Designing a nanobody against a bacterial peroxiredoxin

The target is a bacterial thioredoxin-dependent peroxiredoxin: MAKTTSGKKNTPTKSAAKAATGLIDQGKTAPAFTLLDQARKNRSLKDLRGKWVVLYFYPRDDTSGCTKEACQFRDVMSTLKTSKAVVLGVSPDDEASHTRFREKYDLPFDLLADTDKKVCTKFGVWQHKSMYGRKYMGVVRTTYLIDPKGKVARRWDKVKVPGHEHEVLDAIRELR

The starting nanobody, numbered sequentially like the target: EVQLVESGGGLVQAGGSLRLSCVASGITLGDDPLAWYRQPPGNERDWVATIKGGKTEYADSVKGRFTVSRDNAKNTLYLQMNSLEPEDTATYYCWDYDYEIWGQGTLVTVSS

This is the structural model for those sequences.
Amino acid sequence: MAKTTSGKKNTPTKSAAKAATGLIDQGKTAPAFTLLDQARKNRSLKDLRGKWVVLYFYPRDDTSGCTKEACQFRDVMSTLKTSKAVVLGVSPDDEASHTRFREKYDLPFDLLADTDKKVCTKFGVWQHKSMYGRKYMGVVRTTYLIDPKGKVARRWDKVKVPGHEHEVLDAIRELR
Amino acid sequence: EVQLVESGGGLVQAGGSLRLSCVASGITLGDDPLAWYRQPPGNERDWVATIKGGKTEYADSVKGRFTVSRDNAKNTLYLQMNSLEPEDTATYYCWDYDYEIWGQGTLVTVSS
């Protein structure tokens, strides 16, 4: 009777660095949800199978960083569409706020209203934050790239807005 | 655009009082959790007081001397500062936890 394999195994671990805080790991199926968009129409990830989905979470409409991020995605939308990608922005703002934000900056993608923060929580982006030693809850700027089968292909944590739209485009090109 | 604007700072003698205002534009403050912070010269910002849903909380160094309140009809957060001490000298900022925005600050100088 022959022994198989050596007694030493290099098993990849999902270390503490990957086990942070309820964020959805790469390779996992993105949680299901239905949210109203700016026009009060229901949007779900299941209706977007066959397309890449850039699902980005941001703190609030019409603030400096969130406006820059949205405009960056707007400015590359033709390239995203060519790559069969859809952009969805998610924040706790209501539908009326999203309509005003979209109209003000000519955003060509849907914004989803997560007013009770349940979807932000489901995706692990409603987190404890710290400001000069004081803790509070907030949306951590996070982008999930979801592949055509509904799996998380890439995740950006604590997104730094400058250049992020190109990081997303590069990832789509790399992974398709 | 969403903005917070602080006012009411100035020079005051120790033992004196000031009332700071923080007026919001572009948003309705409503029941947002709001706070006052201060930045003493050469130091980091320190938390001063928070108001959330009618409950207030204060840093130990200001308890009994400072009162935070809001007036939703005026879309304004207030800080009433009594019995001021030279150690209260700082630039005072308001903060909205939901929008994660700062005002530009108002300077309070307390002379001995």

All structures and binding effects here are computed predictions, not experimental measurements.

The starting nanobody is the initial template and has no reliably modelled position on the target, so L29 and D32 in its CDR1 and T50 in CDR2 have no assignable partners. What does L29F+D32F+T50Q do?

Prediction: Computed binding goes up sharply, and this candidate becomes the template. F32 grazes target R60, Q50 grazes target R134, and F29 makes no lasting contact. Such light contacts do not explain the gain, and no single replacement can be credited.

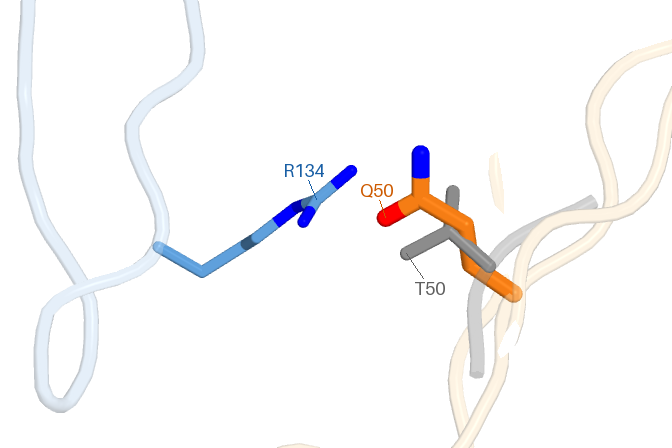
T50Q beside target R134, with the old side chain gray, the new one orange and target residues blue. The close-ups each come from a single predicted structure, whose polar contacts are dashed; a bond that most other predictions lack is treated as absent in the text.

In the binder's CDR3, Y99 rests against target R60 and T63. How does Y99F fare?

Prediction: Computed binding goes down, so the template stays. F99 keeps R60 but loses T63, although binder Q50 gains a hydrogen bond to target R134. Tyrosine's hydroxyl may help seat the ring against this polar loop.

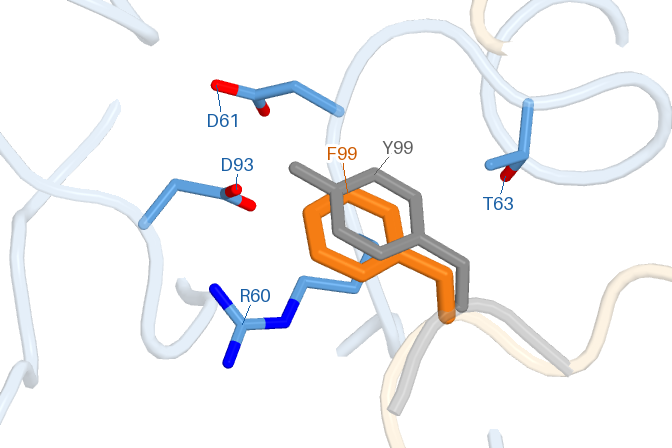
Y99F with target R60, D61, T63 and D93.

Binder Q50 only brushes target R134. What follows from Q50Y?

Prediction: The candidate is set aside because computed binding goes down. Y50 touches R134 just as lightly, so the contacts do not explain the loss.

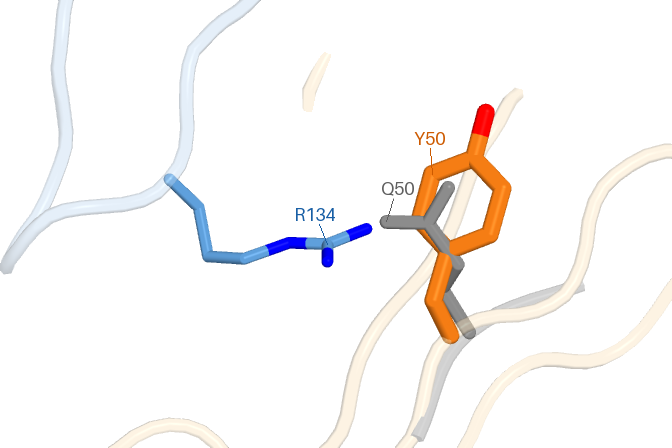
Q50Y beside target R134.

Neither G30 nor P33 in CDR1 stays in touch with the target. What is the effect of G30S+P33G?

Prediction: Computed binding goes up, making this the new template. Neither new residue holds a contact, but binder F32 now lies against target W126. Moving the flexible glycine and removing the rigid proline may let the loop bring these aromatic rings together, though the two replacements cannot be separated.

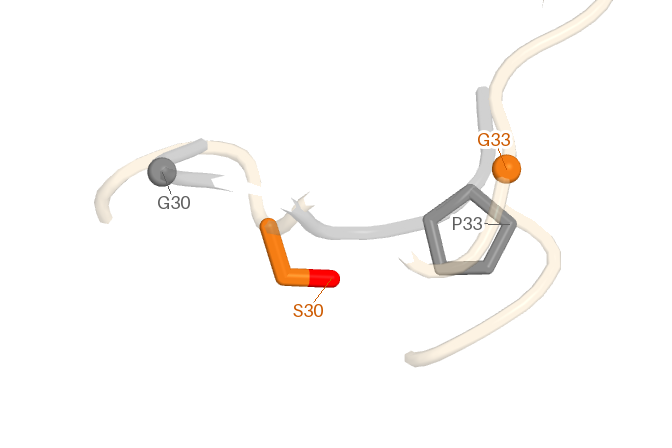
G30S+P33G, with no target residue near enough to draw.

In this template's CDR3, Y99 leans on target R60 and I101 on target T63. What happens with Y99F+I101N?

Prediction: A steep drop in computed binding leaves the template in place. The candidate cannot be placed reliably. Y99F was already unfavorable alone, and polar asparagine may compound it by removing a hydrophobic contact with T63.

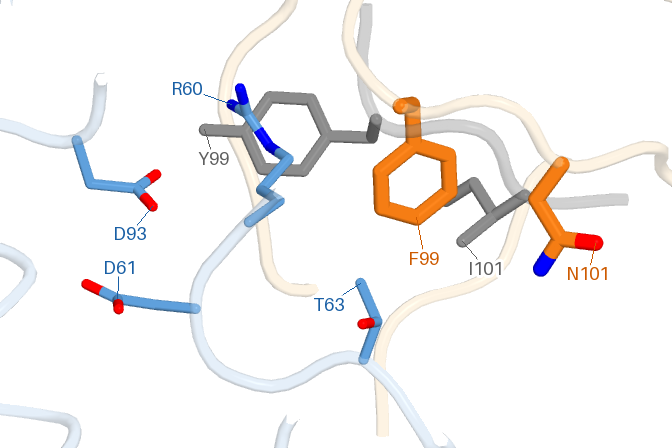
Y99F+I101N with target R60, D61, T63 and D93.

Binder F32 sits against target W126, Q50 skims target R134, and D98 in CDR3 forms a salt bridge with target R60. What about F32D+Q50R+D98N?

Prediction: Computed binding goes far down, and nothing is kept. No dependable arrangement emerges. The candidate removes an aromatic ring, neutralizes R60's partner and puts a positive charge near R134, any of which could contribute.

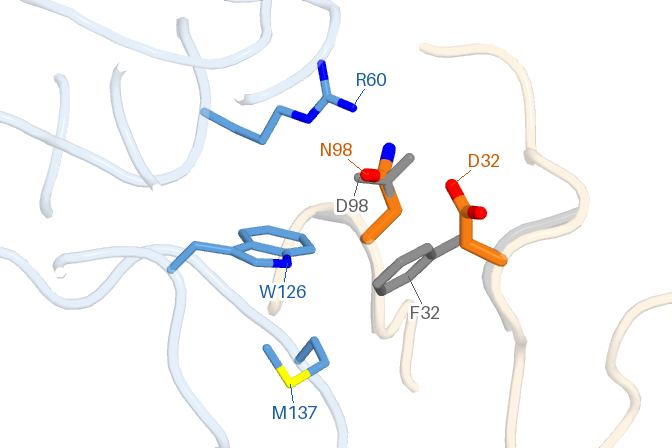
F32D and D98N laid onto the template's pose, with target R60, W126 and M137.

Binder Y99 lies along target R60. How does Y99N compare?

Prediction: The template stands, as computed binding goes down steeply. The binder's position becomes uncertain. Asparagine is polar but short, and probably cannot supply the broad face that a ring offers arginine.

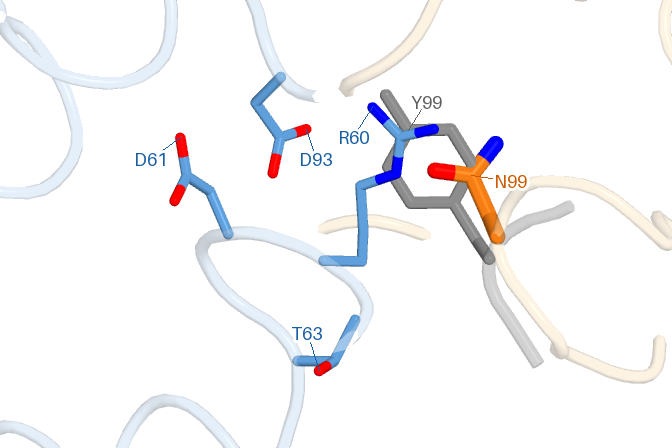
Y99N with target R60, D61, T63 and D93.

Binder Q50 is at the edge of target R134, D98 pairs with target R60, and I101 touches target T63. What comes of Q50F+D98G+I101L?

Prediction: Computed binding goes down heavily, and the candidate is dropped. It has no settled binding mode. Losing the D98 salt bridge is a plausible cause, but a ring at 50 was already unfavorable as tyrosine, and leucine may also matter.

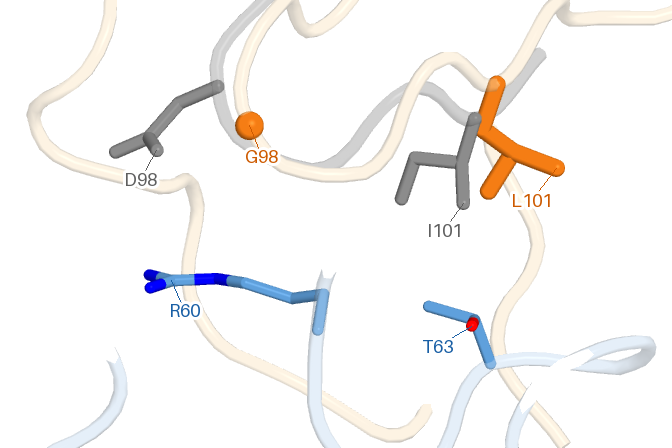
D98G and I101L with target R60 and T63.

Binder Y99 contacts the positively charged target R60. What does Y99E do?

Prediction: Here computed binding goes far down, leaving the template unchanged. The model cannot dock the candidate with confidence. Glutamate could in principle pair with arginine, but it gives up the ring and may be repelled by nearby target D61 and D93.

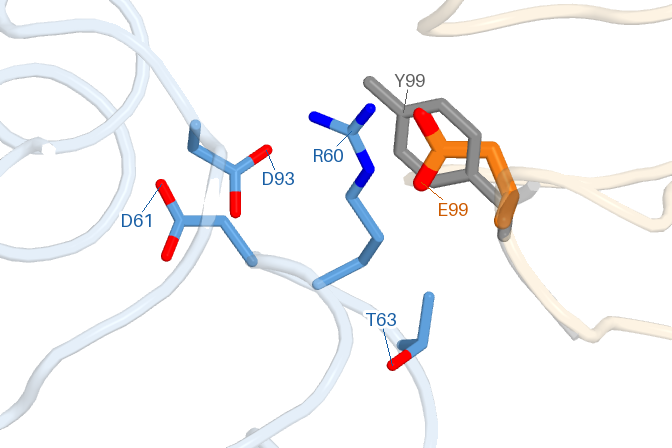
Y99E laid onto the template's pose, with target R60, D61, T63 and D93.

Along CDR3, Y97 rests on target Y136, while D98 bridges to target R60 and Y99 lies against it. How does Y97Q+D98N+Y99V fare?

Prediction: With computed binding far down, the candidate is discarded. Its placement is unresolved. Aromatic surface and negative charge vanish together, probably stripping the loop of its hold, though their shares are unknown.

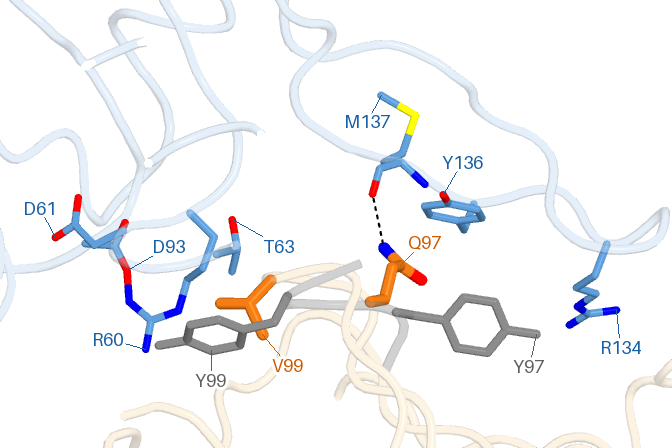
Y97Q and Y99V with target R60, D61, T63, D93, R134, Y136 and M137.

The ring of binder Y99 meets target R60. What is the result of Y99H?

Prediction: Computed binding goes down sharply, so tyrosine stays. H99 still lies against R60 and adds a backbone hydrogen bond with it, so the contacts do not account for the loss. A smaller ring may simply fill the site less well.

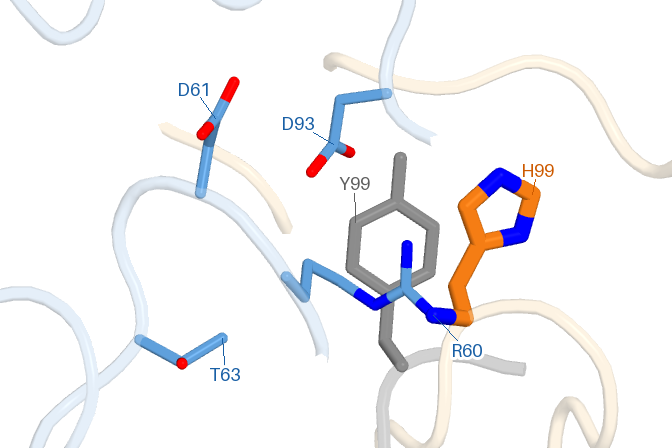
Y99H with target R60, D61, T63 and D93.

Next to Y99, which touches target R60, binder E100 forms a salt bridge with target K129 and both hydrogen-bonds to and rests on target Y136. What follows from Y99R+E100D?

Prediction: The template is retained, since computed binding goes a long way down. No trustworthy complex is modelled. Arginine may repel R60, and the shorter aspartate may struggle to reach K129 and Y136.

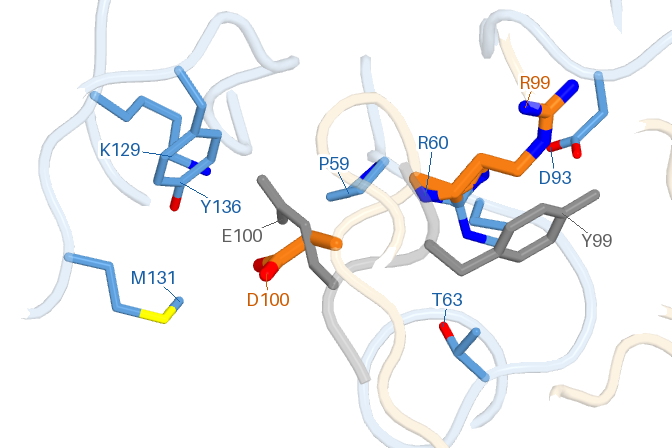
Y99R+E100D with target P59, R60, T63, D93, K129, M131 and Y136.

Binder F32 contacts target W126, and I101 contacts target T63. What is the effect of F32W+I101M?

Prediction: Computed binding goes down by a wide margin, and neither replacement is kept. The binder loses its defined position. Both residues remain hydrophobic, which suggests that size or shape matters at one or both sites.

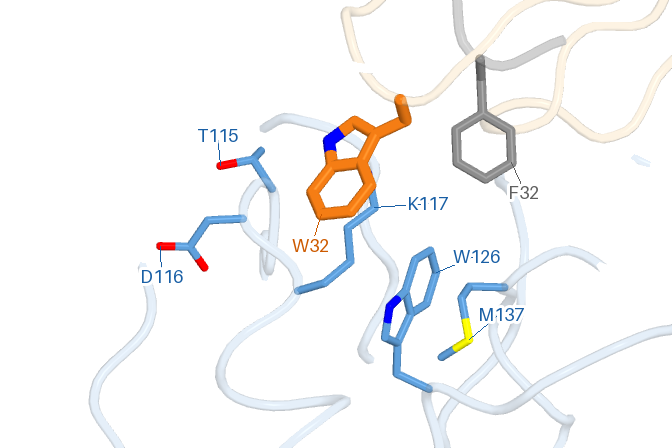
F32W with target T115, D116, K117, W126 and M137.

Y97 in CDR3 lies against target Y136. What happens with Y97F?

Prediction: Computed binding goes up, and the candidate takes over as template. F97 keeps Y136 and also meets target R134. Binder Q50 gains a hydrogen bond to R134, and binder E1 comes against target T63. Dropping the hydroxyl may let the ring settle closer to R134, whereas the same replacement was unfavorable at 99.

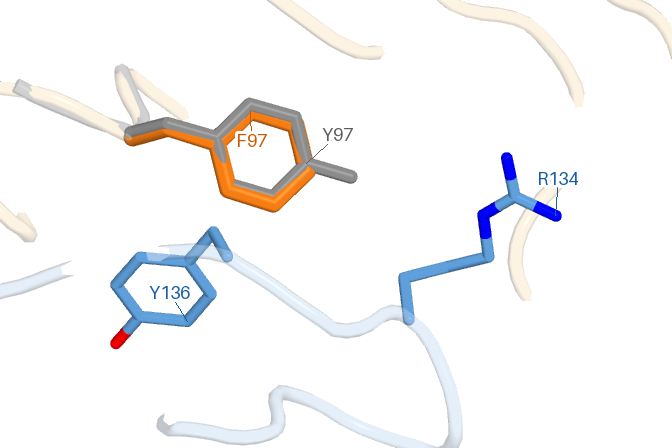
Y97F with target R134 and Y136.

Binder I101 rests on target T63. How does I101L compare?

Prediction: Isoleucine stays, because computed binding goes down. L101 has no persistent contact, and binder E1 loses its contacts with target T63 and S64, including a hydrogen bond to the S64 backbone. Isoleucine's branching near the backbone probably fits T63 better and helps position the binder's N-terminus.

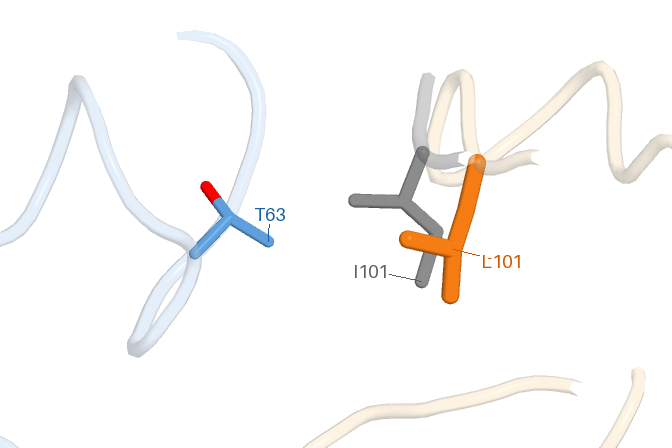
I101L beside target T63.

Binder E100 pairs with target K129, and lies against target Y136 while hydrogen-bonding to it. What does E100S do?

Prediction: Computed binding goes far down, and the template holds. S100 keeps a hydrogen bond to Y136 but loses the packing and the salt bridge. Binder E1 also leaves target T63 and S64, and a new contact between binder F32 and target M137 does not compensate. Glutamate's charge and length both appear useful.

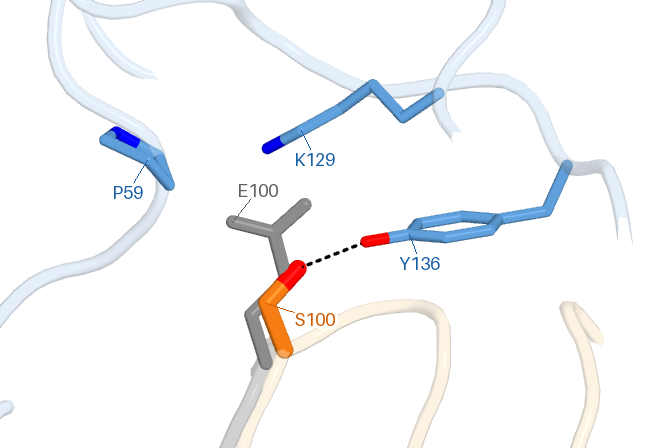
E100S with target P59, K129 and Y136.

The best design overall carries L29F+G30S+D32F+P33G+T50Q+Y97F, with a confidently modelled interface and computed binding far above the start: EVQLVESGGGLVQAGGSLRLSCVASGITFSDFGLAWYRQPPGNERDWVAQIKGGKTEYADSVKGRFTVSRDNAKNTLYLQMNSLEPEDTATYYCWDFDYEIWGQGTLVTVSS

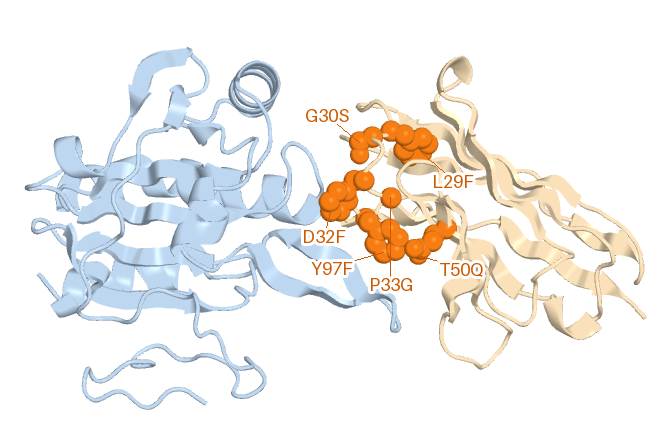
The final complex, with the target pale blue, the binder pale orange and side chains that differ from the start as orange spheres.

The predictions favor a CDR3 that alternates rings with acids. F97 meets target R134 and Y136, D98 pairs with target R60, Y99 lies against R60, and E100 reaches target K129 and Y136. Branched I101 then fits target T63. The evidence is most direct at 97, 99, 100 and 101, since D98 was only replaced alongside other residues.

Around this core, the predictions favor F32 against target W126 and polar Q50 at target R134. Other modelled contacts were never varied: binder Y37, R45, W95 and W102 cover target M131 and Y132 between them, W47 and E57 engage R134, and E1 and V2 meet target D62 to S64.

The predictions disfavor replacing Y99, shortening or neutralizing E100, putting a ring at 50, and exchanging I101 even for leucine. On this target, a similar side chain is often not an equivalent one.